# Designing a minibinder against a Rhodococcus Tox-REase-5 protein

The target is a Tox-REase-5 domain-containing protein from Rhodococcus.

Target sequence: MPSTLTNDGPGQWEYPNRGGTSERAGAYEEQVTGSPAGVEYAIPKADGSGNVLFDGWDPDAGESGRLIEAKGPGYEWMVGDDGQFKPNMGAAKSLPDQLRRQSEAAEATGAEIEWRVAEERVAEAIEDMIEEAGYENITVKYVPPE

Starting binder sequence: RLTVKDPELREKIRELMERSTDFYRENYDEDEYDEEDDEDYAEIFSNLIIEEAGDVENPEEVREEIREELREAFRKIREERRARR

Modelled complex:
Amino acid sequence: MPSTLTNDGPGQWEYPNRGGTSERAGAYEEQVTGSPAGVEYAIPKADGSGNVLFDGWDPDAGESGRLIEAKGPGYEWMVGDDGQFKPNMGAAKSLPDQLRRQSEAAEATGAEIEWRVAEERVAEAIEDMIEEAGYENITVKYVPPE
Amino acid sequence: RLTVKDPELREKIRELMERSTDFYRENYDEDEYDEEDDEDYAEIFSNLIIEEAGDVENPEEVREEIREELREAFRKIREERRARR
């Protein structure tokens, strides 16, 4: 089970006002992180210019804990018949940018990342993005909503 | 206000717009996005919504209505985020 609101990991919990999370996304975030919706977990950027935000930290995941990013339901309509996200310039850009920023920050601290994704086709599309980009510190786990 | 007479189709479009707004809210990065990106996202999502919704009678007109409403919604999200900082 993910640890809630303890600062024994590579970053720090930040409270609250940084979430701006929809009700649908917030319920899923609470499910997969065990933390209240809107709470974020901050990791310093490698270049010292600020922080990268995650939805949580799970000290029981993997060998030494994992940084958690939650993607709730509502994304599946954007995945095309080829198993890839449909938009070429918008959604397909924002997710790769997030993966890159998170991967870089986590690598600097030695932490690993787990994306917990509510919809299986979305999880598979994100796995393809990660494989294409070559990030070795991000895994995806399909976790259906409760 | 959408120019779609079929209530079922109109509701489907509004649900897709809500999902698009949720996506923007969840993935908006204030360090990476600006108002020009709002235009790009509104254009992309309005096209996707028309494609997903199907047989819209006046798709160009409805697409533009969707695009404008999404652009305004995205702007409000950015303003809401900045006010909370």

All structures here are computer models, and each effect on binding is predicted from them rather than measured.

## The surface around target W77

The first variant changes I to L at position 49, where the binder's second helix rests against target W77. The modelled interaction gets weaker, and the starting design remains the parent sequence. The variant cannot be placed reliably on the target, so its contacts offer no explanation.

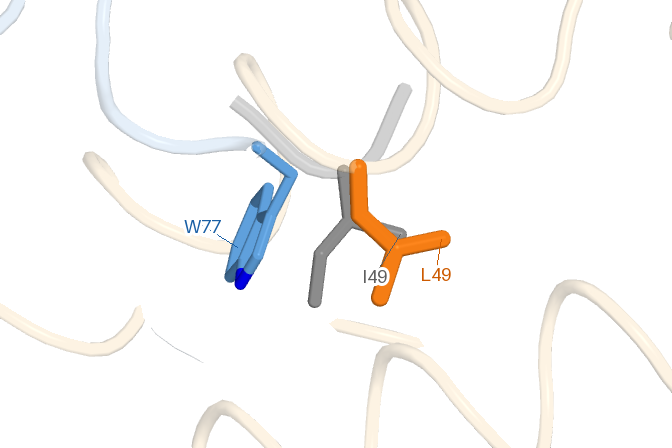
I to L at position 49 beside target W77, with the old side chain gray, the new one orange and the target blue. The close-ups each come from a single predicted structure, whose polar contacts are dashed; the discussion ignores those that don't recur across predictions.

Next come L to Q at position 48, which touches target W77 and K86, and E to A at position 80, which has no stable partner. The pair is predicted to be neutral and is not kept. Binder Q48 still meets target W77, which may be enough.

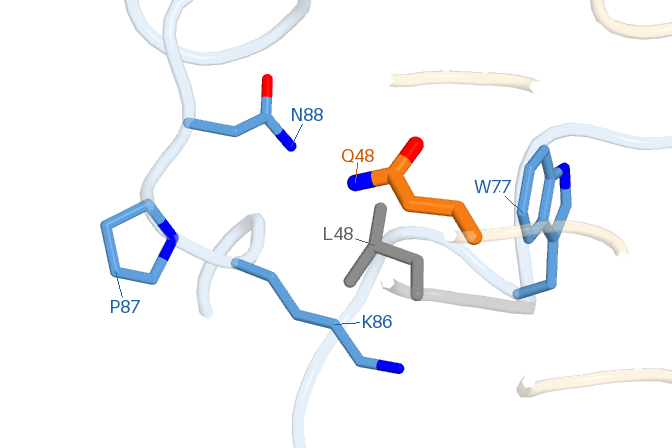
L to Q at position 48, with target W77 and K86.

The same leucine changes in a variant combining L to F at position 48 with R to K at position 84, a contact for target N17. This is expected to be a weaker binder and is dropped. No dependable binding geometry emerges to show why.

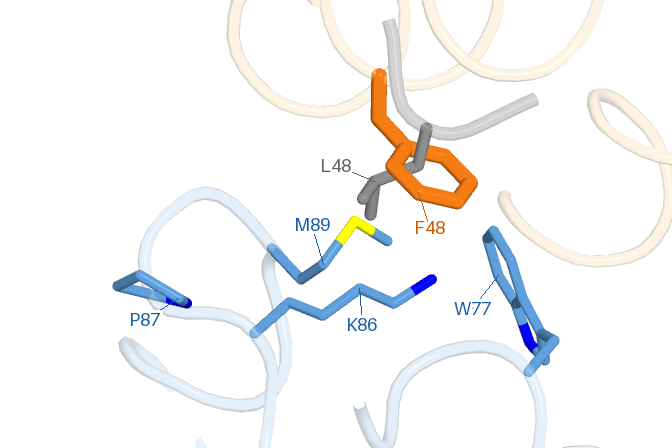
L to F at position 48, with target W77, K86 and M89.

## The first helix and the following loop

Two mutations fall in the binder's first helix: E to D at position 15, which has no steady contact, and R to S at position 19, which lies near target R24. The modelled interaction gets stronger, and both enter the parent sequence. Binder D15 and E18 now form salt bridges with target R24, while binder S19 hydrogen-bonds to target R24 and the G74 backbone and touches W77. Relief of repulsion between the arginines probably helps, though neither mutation is isolated.

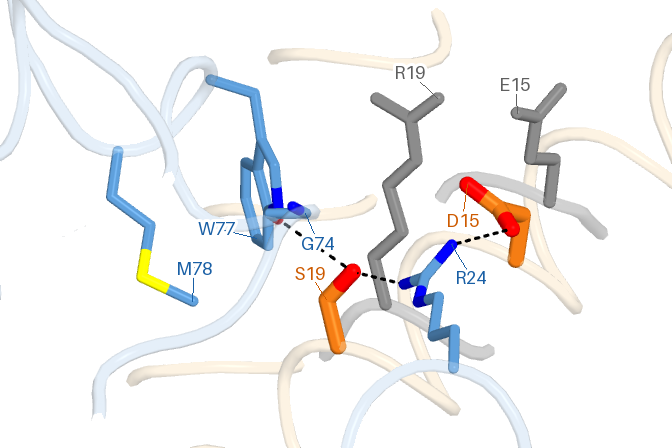
R to S at position 19 and E to D at position 15, with target R24, G74 and W77.

F to W at position 23 enlarges a ring nestled among target Y75, M78, S94 and L95. The predicted effect is neutral, so phenylalanine stays. Tryptophan keeps the backbone hydrogen bond to target Y75 and trades S94 for F85, suggesting that either aromatic fits.

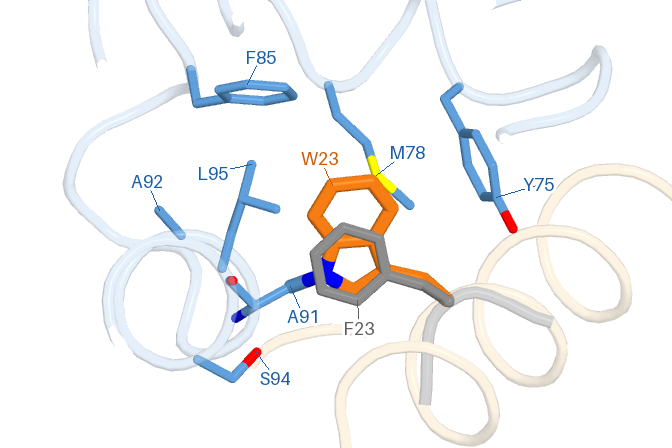
F to W at position 23, with target Y75, M78, F85 and L95.

S to I at position 20, which grazes target W77 and M78, comes with E to T at position 26, which bonds to target K71, Y75 and Q98. The modelled interaction is essentially unchanged, and neither is kept. Isoleucine packs more fully, while threonine hydrogen-bonds to target E69 and K71, perhaps offsetting the lost salt bridge to that lysine.

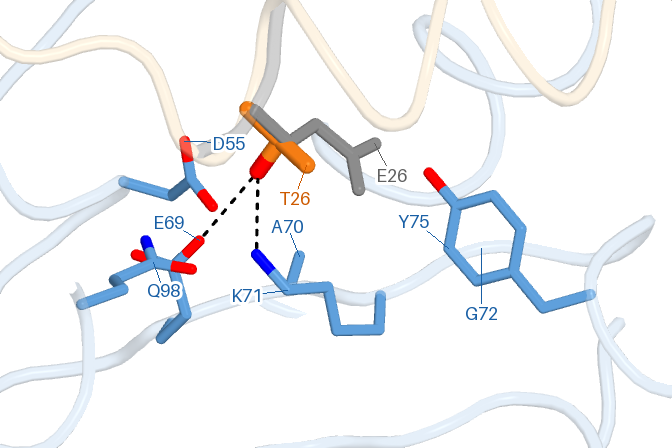
E to T at position 26, with target E69, K71, Y75 and Q98.

In the binder's loop, Y to S at position 28 replaces a residue that brushes target R101, and D to F at position 29 one that forms salt bridges with target K45 and R101. Predicted binding holds level, and the parent sequence stands. Both bridges disappear, so they may be dispensable, or balanced by a new one between binder D22 and target R24.

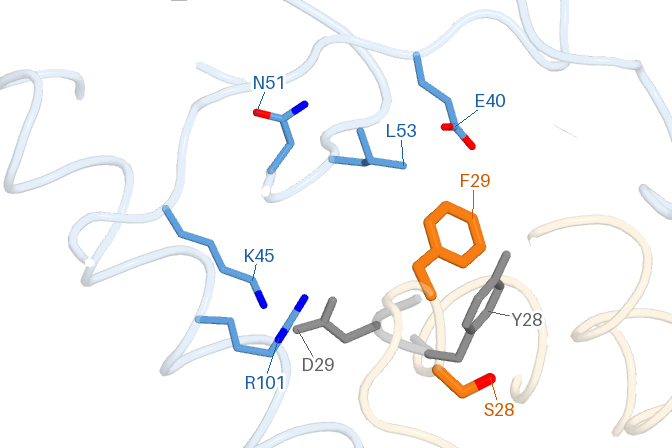
D to F at position 29 and Y to S at position 28, with target K45 and R101.

D to F at position 22 alters a hydrogen-bond partner of target S22. The mutation is predicted to be deleterious and is discarded. The ring reaches target R24, A25, G72 and Y75, but binder E18 loses its hold on target S22 and R24. Added packing apparently cannot replace this polar network.

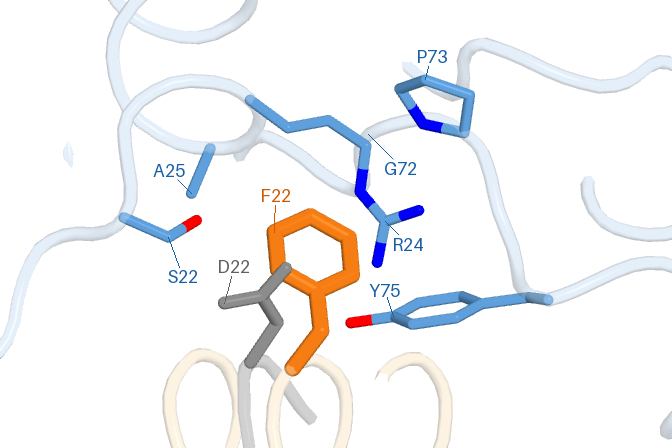
D to F at position 22, with target S22, R24 and Y75.

## The second and third helices

D to N at position 6, which has no stable target contact, is paired with R to Y at position 81, which forms a salt bridge with target E40. This variant is expected to be a stronger binder and becomes the parent sequence. The tyrosine only skims target L53, while binder E32 gains a salt bridge to target R101. The contacts at the mutated sites do not explain the gain.

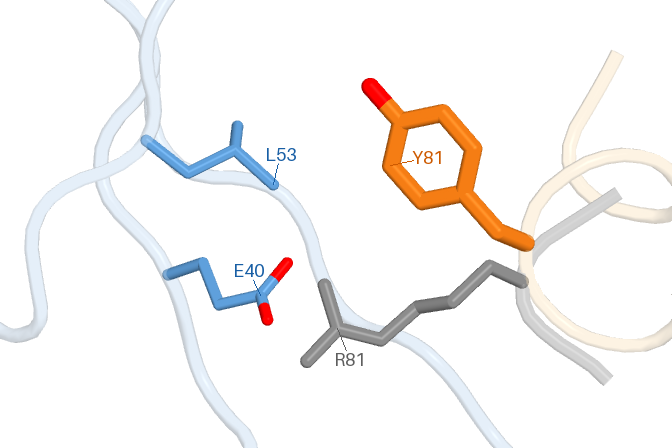
R to Y at position 81, with target E40 and L53.

L to F at position 48, where leucine now touches target W77 and M89, is tried with R to E at position 82, which has no steady partner. The modelled interaction weakens, and both are dropped. Phenylalanine keeps those neighbours and adds target K86, so no lost contact accounts for the result.

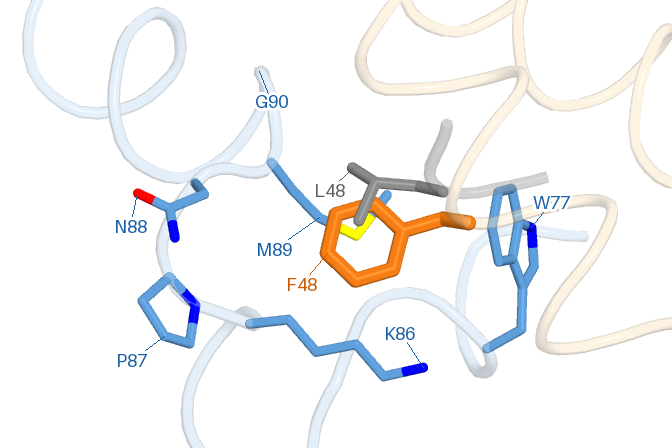
L to F at position 48, among target W77, K86 and M89.

Another variant joins L to F at position 48 with R to N at position 84, where arginine touches target P16 and pairs with E40. It is expected to be a much weaker binder and is set aside. The ring again adds target K86, but asparagine only grazes target R18, and binder D29 loses its bridge to target K45. Lost charge pairs may compound an awkward aromatic fit.

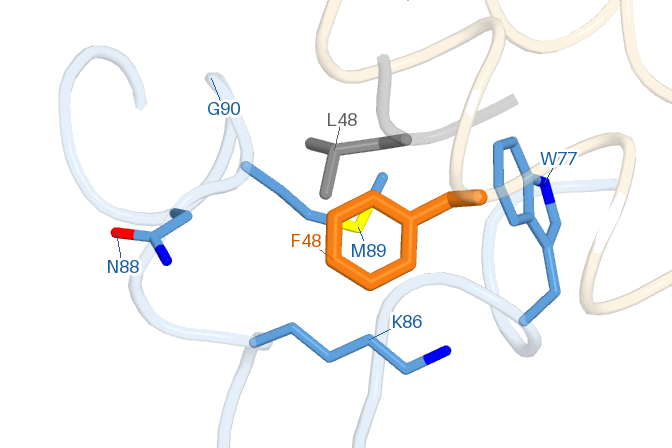
L to F at position 48, near target W77, N88 and M89.

## The loop and the helices around it

Y to F at position 33 removes the hydroxyl from a loop residue in faint contact with target S94. This is predicted to be beneficial and is carried forward. The ring now lies against target K93, and binder Y41 and I44 reach target A92. The less polar ring plausibly settles better along the lysine's hydrocarbon stem.

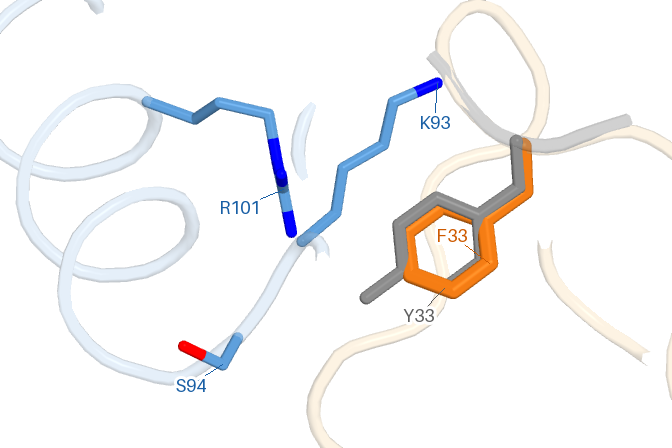
Y to F at position 33, with target K93 and S94.

E to D at position 72, which has no lasting contact, accompanies R to N at position 84, the partner of target P16 and E40. The modelled interaction stays about the same, and neither is adopted. Asparagine hydrogen-bonds to the backbone of target N17 and touches R18, possibly compensating for the salt bridge.

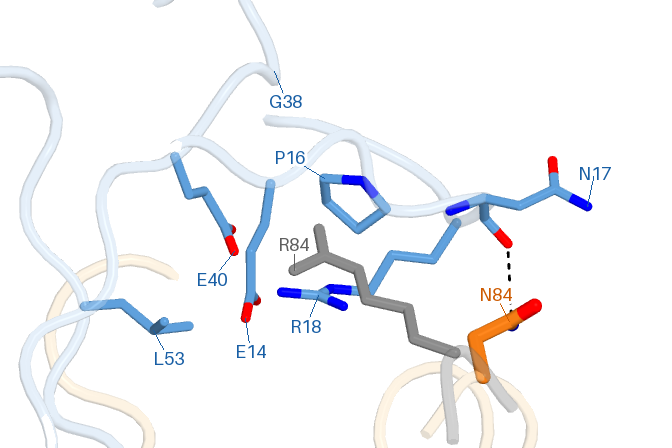
R to N at position 84, with target P16, N17, R18 and E40.

S to G at position 19 removes the side chain of the residue linking target R24, G74 and W77. The modelled interaction gets much weaker, so serine stays. Glycine makes only glancing contacts, and binder F23 loses its backbone hydrogen bond to target Y75. Serine's own bonds therefore seem important, although glycine may also loosen the helix.

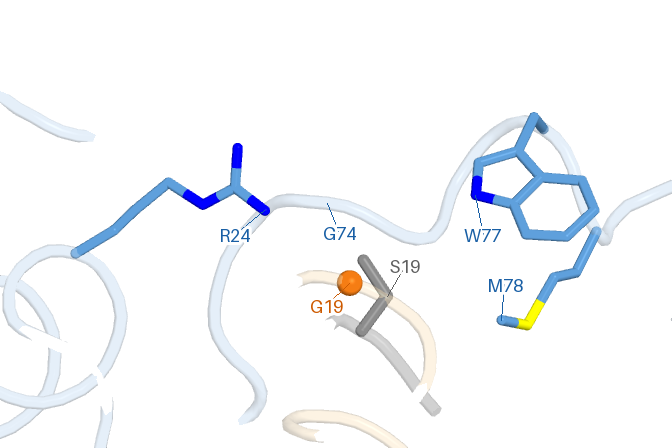
S to G at position 19, with target R24, G74 and W77.

E to V at position 32 replaces a glutamate that bridges to target R100 and R101 and makes a backbone hydrogen bond to K93. With it comes N to S at position 47, which has no steady contact. The combination is predicted to be strongly deleterious and is rejected. Valine merely touches target D97, making the lost salt bridges the likeliest cause.

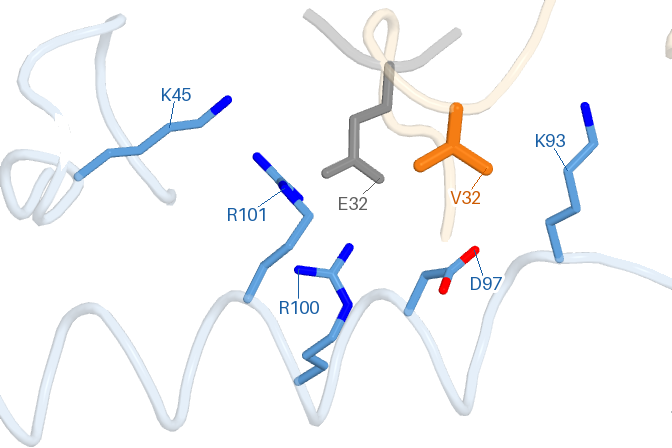
E to V at position 32, with target D97, R100 and R101.

L to F at position 48 and R to N at position 84 return on the current parent sequence, where leucine touches target W77, K86 and M89, and arginine target P16 and E40. Predicted binding is far weaker, and neither is kept. The ring adds target N88 and asparagine meets target N17 and R18, but the binder's first helix loses contacts with target Y75 and W77. Since binder N84 was tolerated alongside D72, suspicion falls on the phenylalanine.

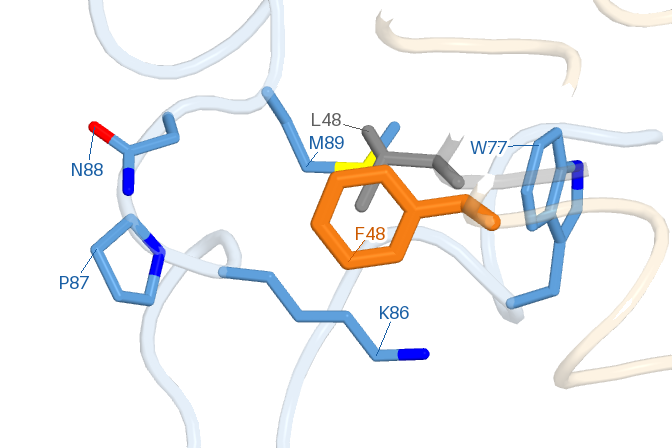
L to F at position 48, with target W77, K86, N88 and M89.

E to V at position 32, the partner of target R100 and R101, is now combined with L to F at position 48, beside target W77, K86 and M89. This is expected to be a much weaker binder, leaving the parent sequence unchanged. The ring retains leucine's neighbours, while valine touches target K93 and D97 without any salt bridge. Both mutations may contribute.

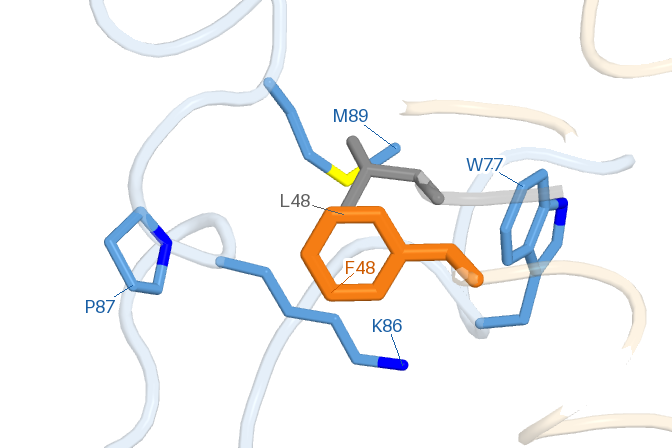
L to F at position 48, beside target W77, K86 and P87.

D to M at position 22, which hydrogen-bonds to target S22 and touches Y75, is paired with A to H at position 83, which has no stable partner. The modelled interaction gets weaker, and the pair is dropped. Methionine touches target S22 without bonding, and binder S19 loses its hydrogen bond to target R24. As with phenylalanine here, a nonpolar side chain seems to disturb the polar network.

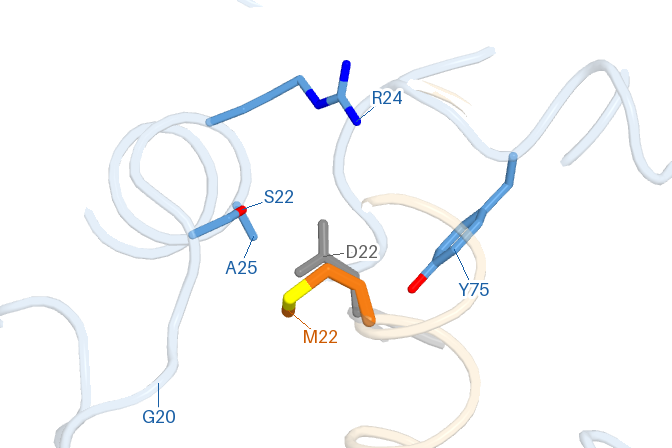
D to M at position 22, with target S22, R24 and Y75.

## The whole interface

The best design carries D to N at position 6, E to D at position 15, R to S at position 19, Y to F at position 33 and R to Y at position 81. It is expected to be a much stronger binder than the starting design.

Final binder sequence: RLTVKNPELREKIRDLMESSTDFYRENYDEDEFDEEDDEDYAEIFSNLIIEEAGDVENPEEVREEIREELREAFRKIREEYRARR

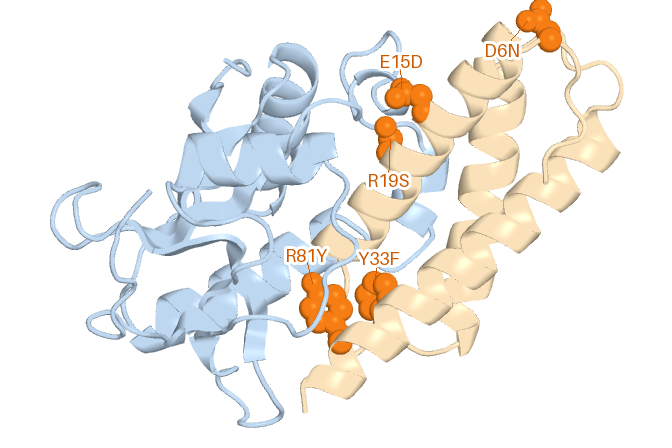
The final complex, with the target pale blue, the binder pale orange and the side chains that differ from the start as orange spheres.

Around target S22 and R24, the predictions favor a polar, acidic binder face: D15, E18 and D22, with a small hydrogen-bonding serine at position 19. Over target Y75, W77, M78 and M89, the modelled interface relies on hydrophobic binder residues L16, F23, F45, L48 and I49, with tryptophan tolerated at 23 and glutamine at 48. In the binder's loop, the predictions favor glutamate at 32 facing target R100 and R101, and phenylalanine at 33 against target K93. Binder N6 and Y81 are supported only as a pair.

The predictions argue against glycine and probably arginine at binder position 19, large nonpolar residues at 22 and leucine at 49. Valine at 32 and phenylalanine at 48 are also best avoided: neither is tested alone, but every variant carrying either is predicted to bind more weakly.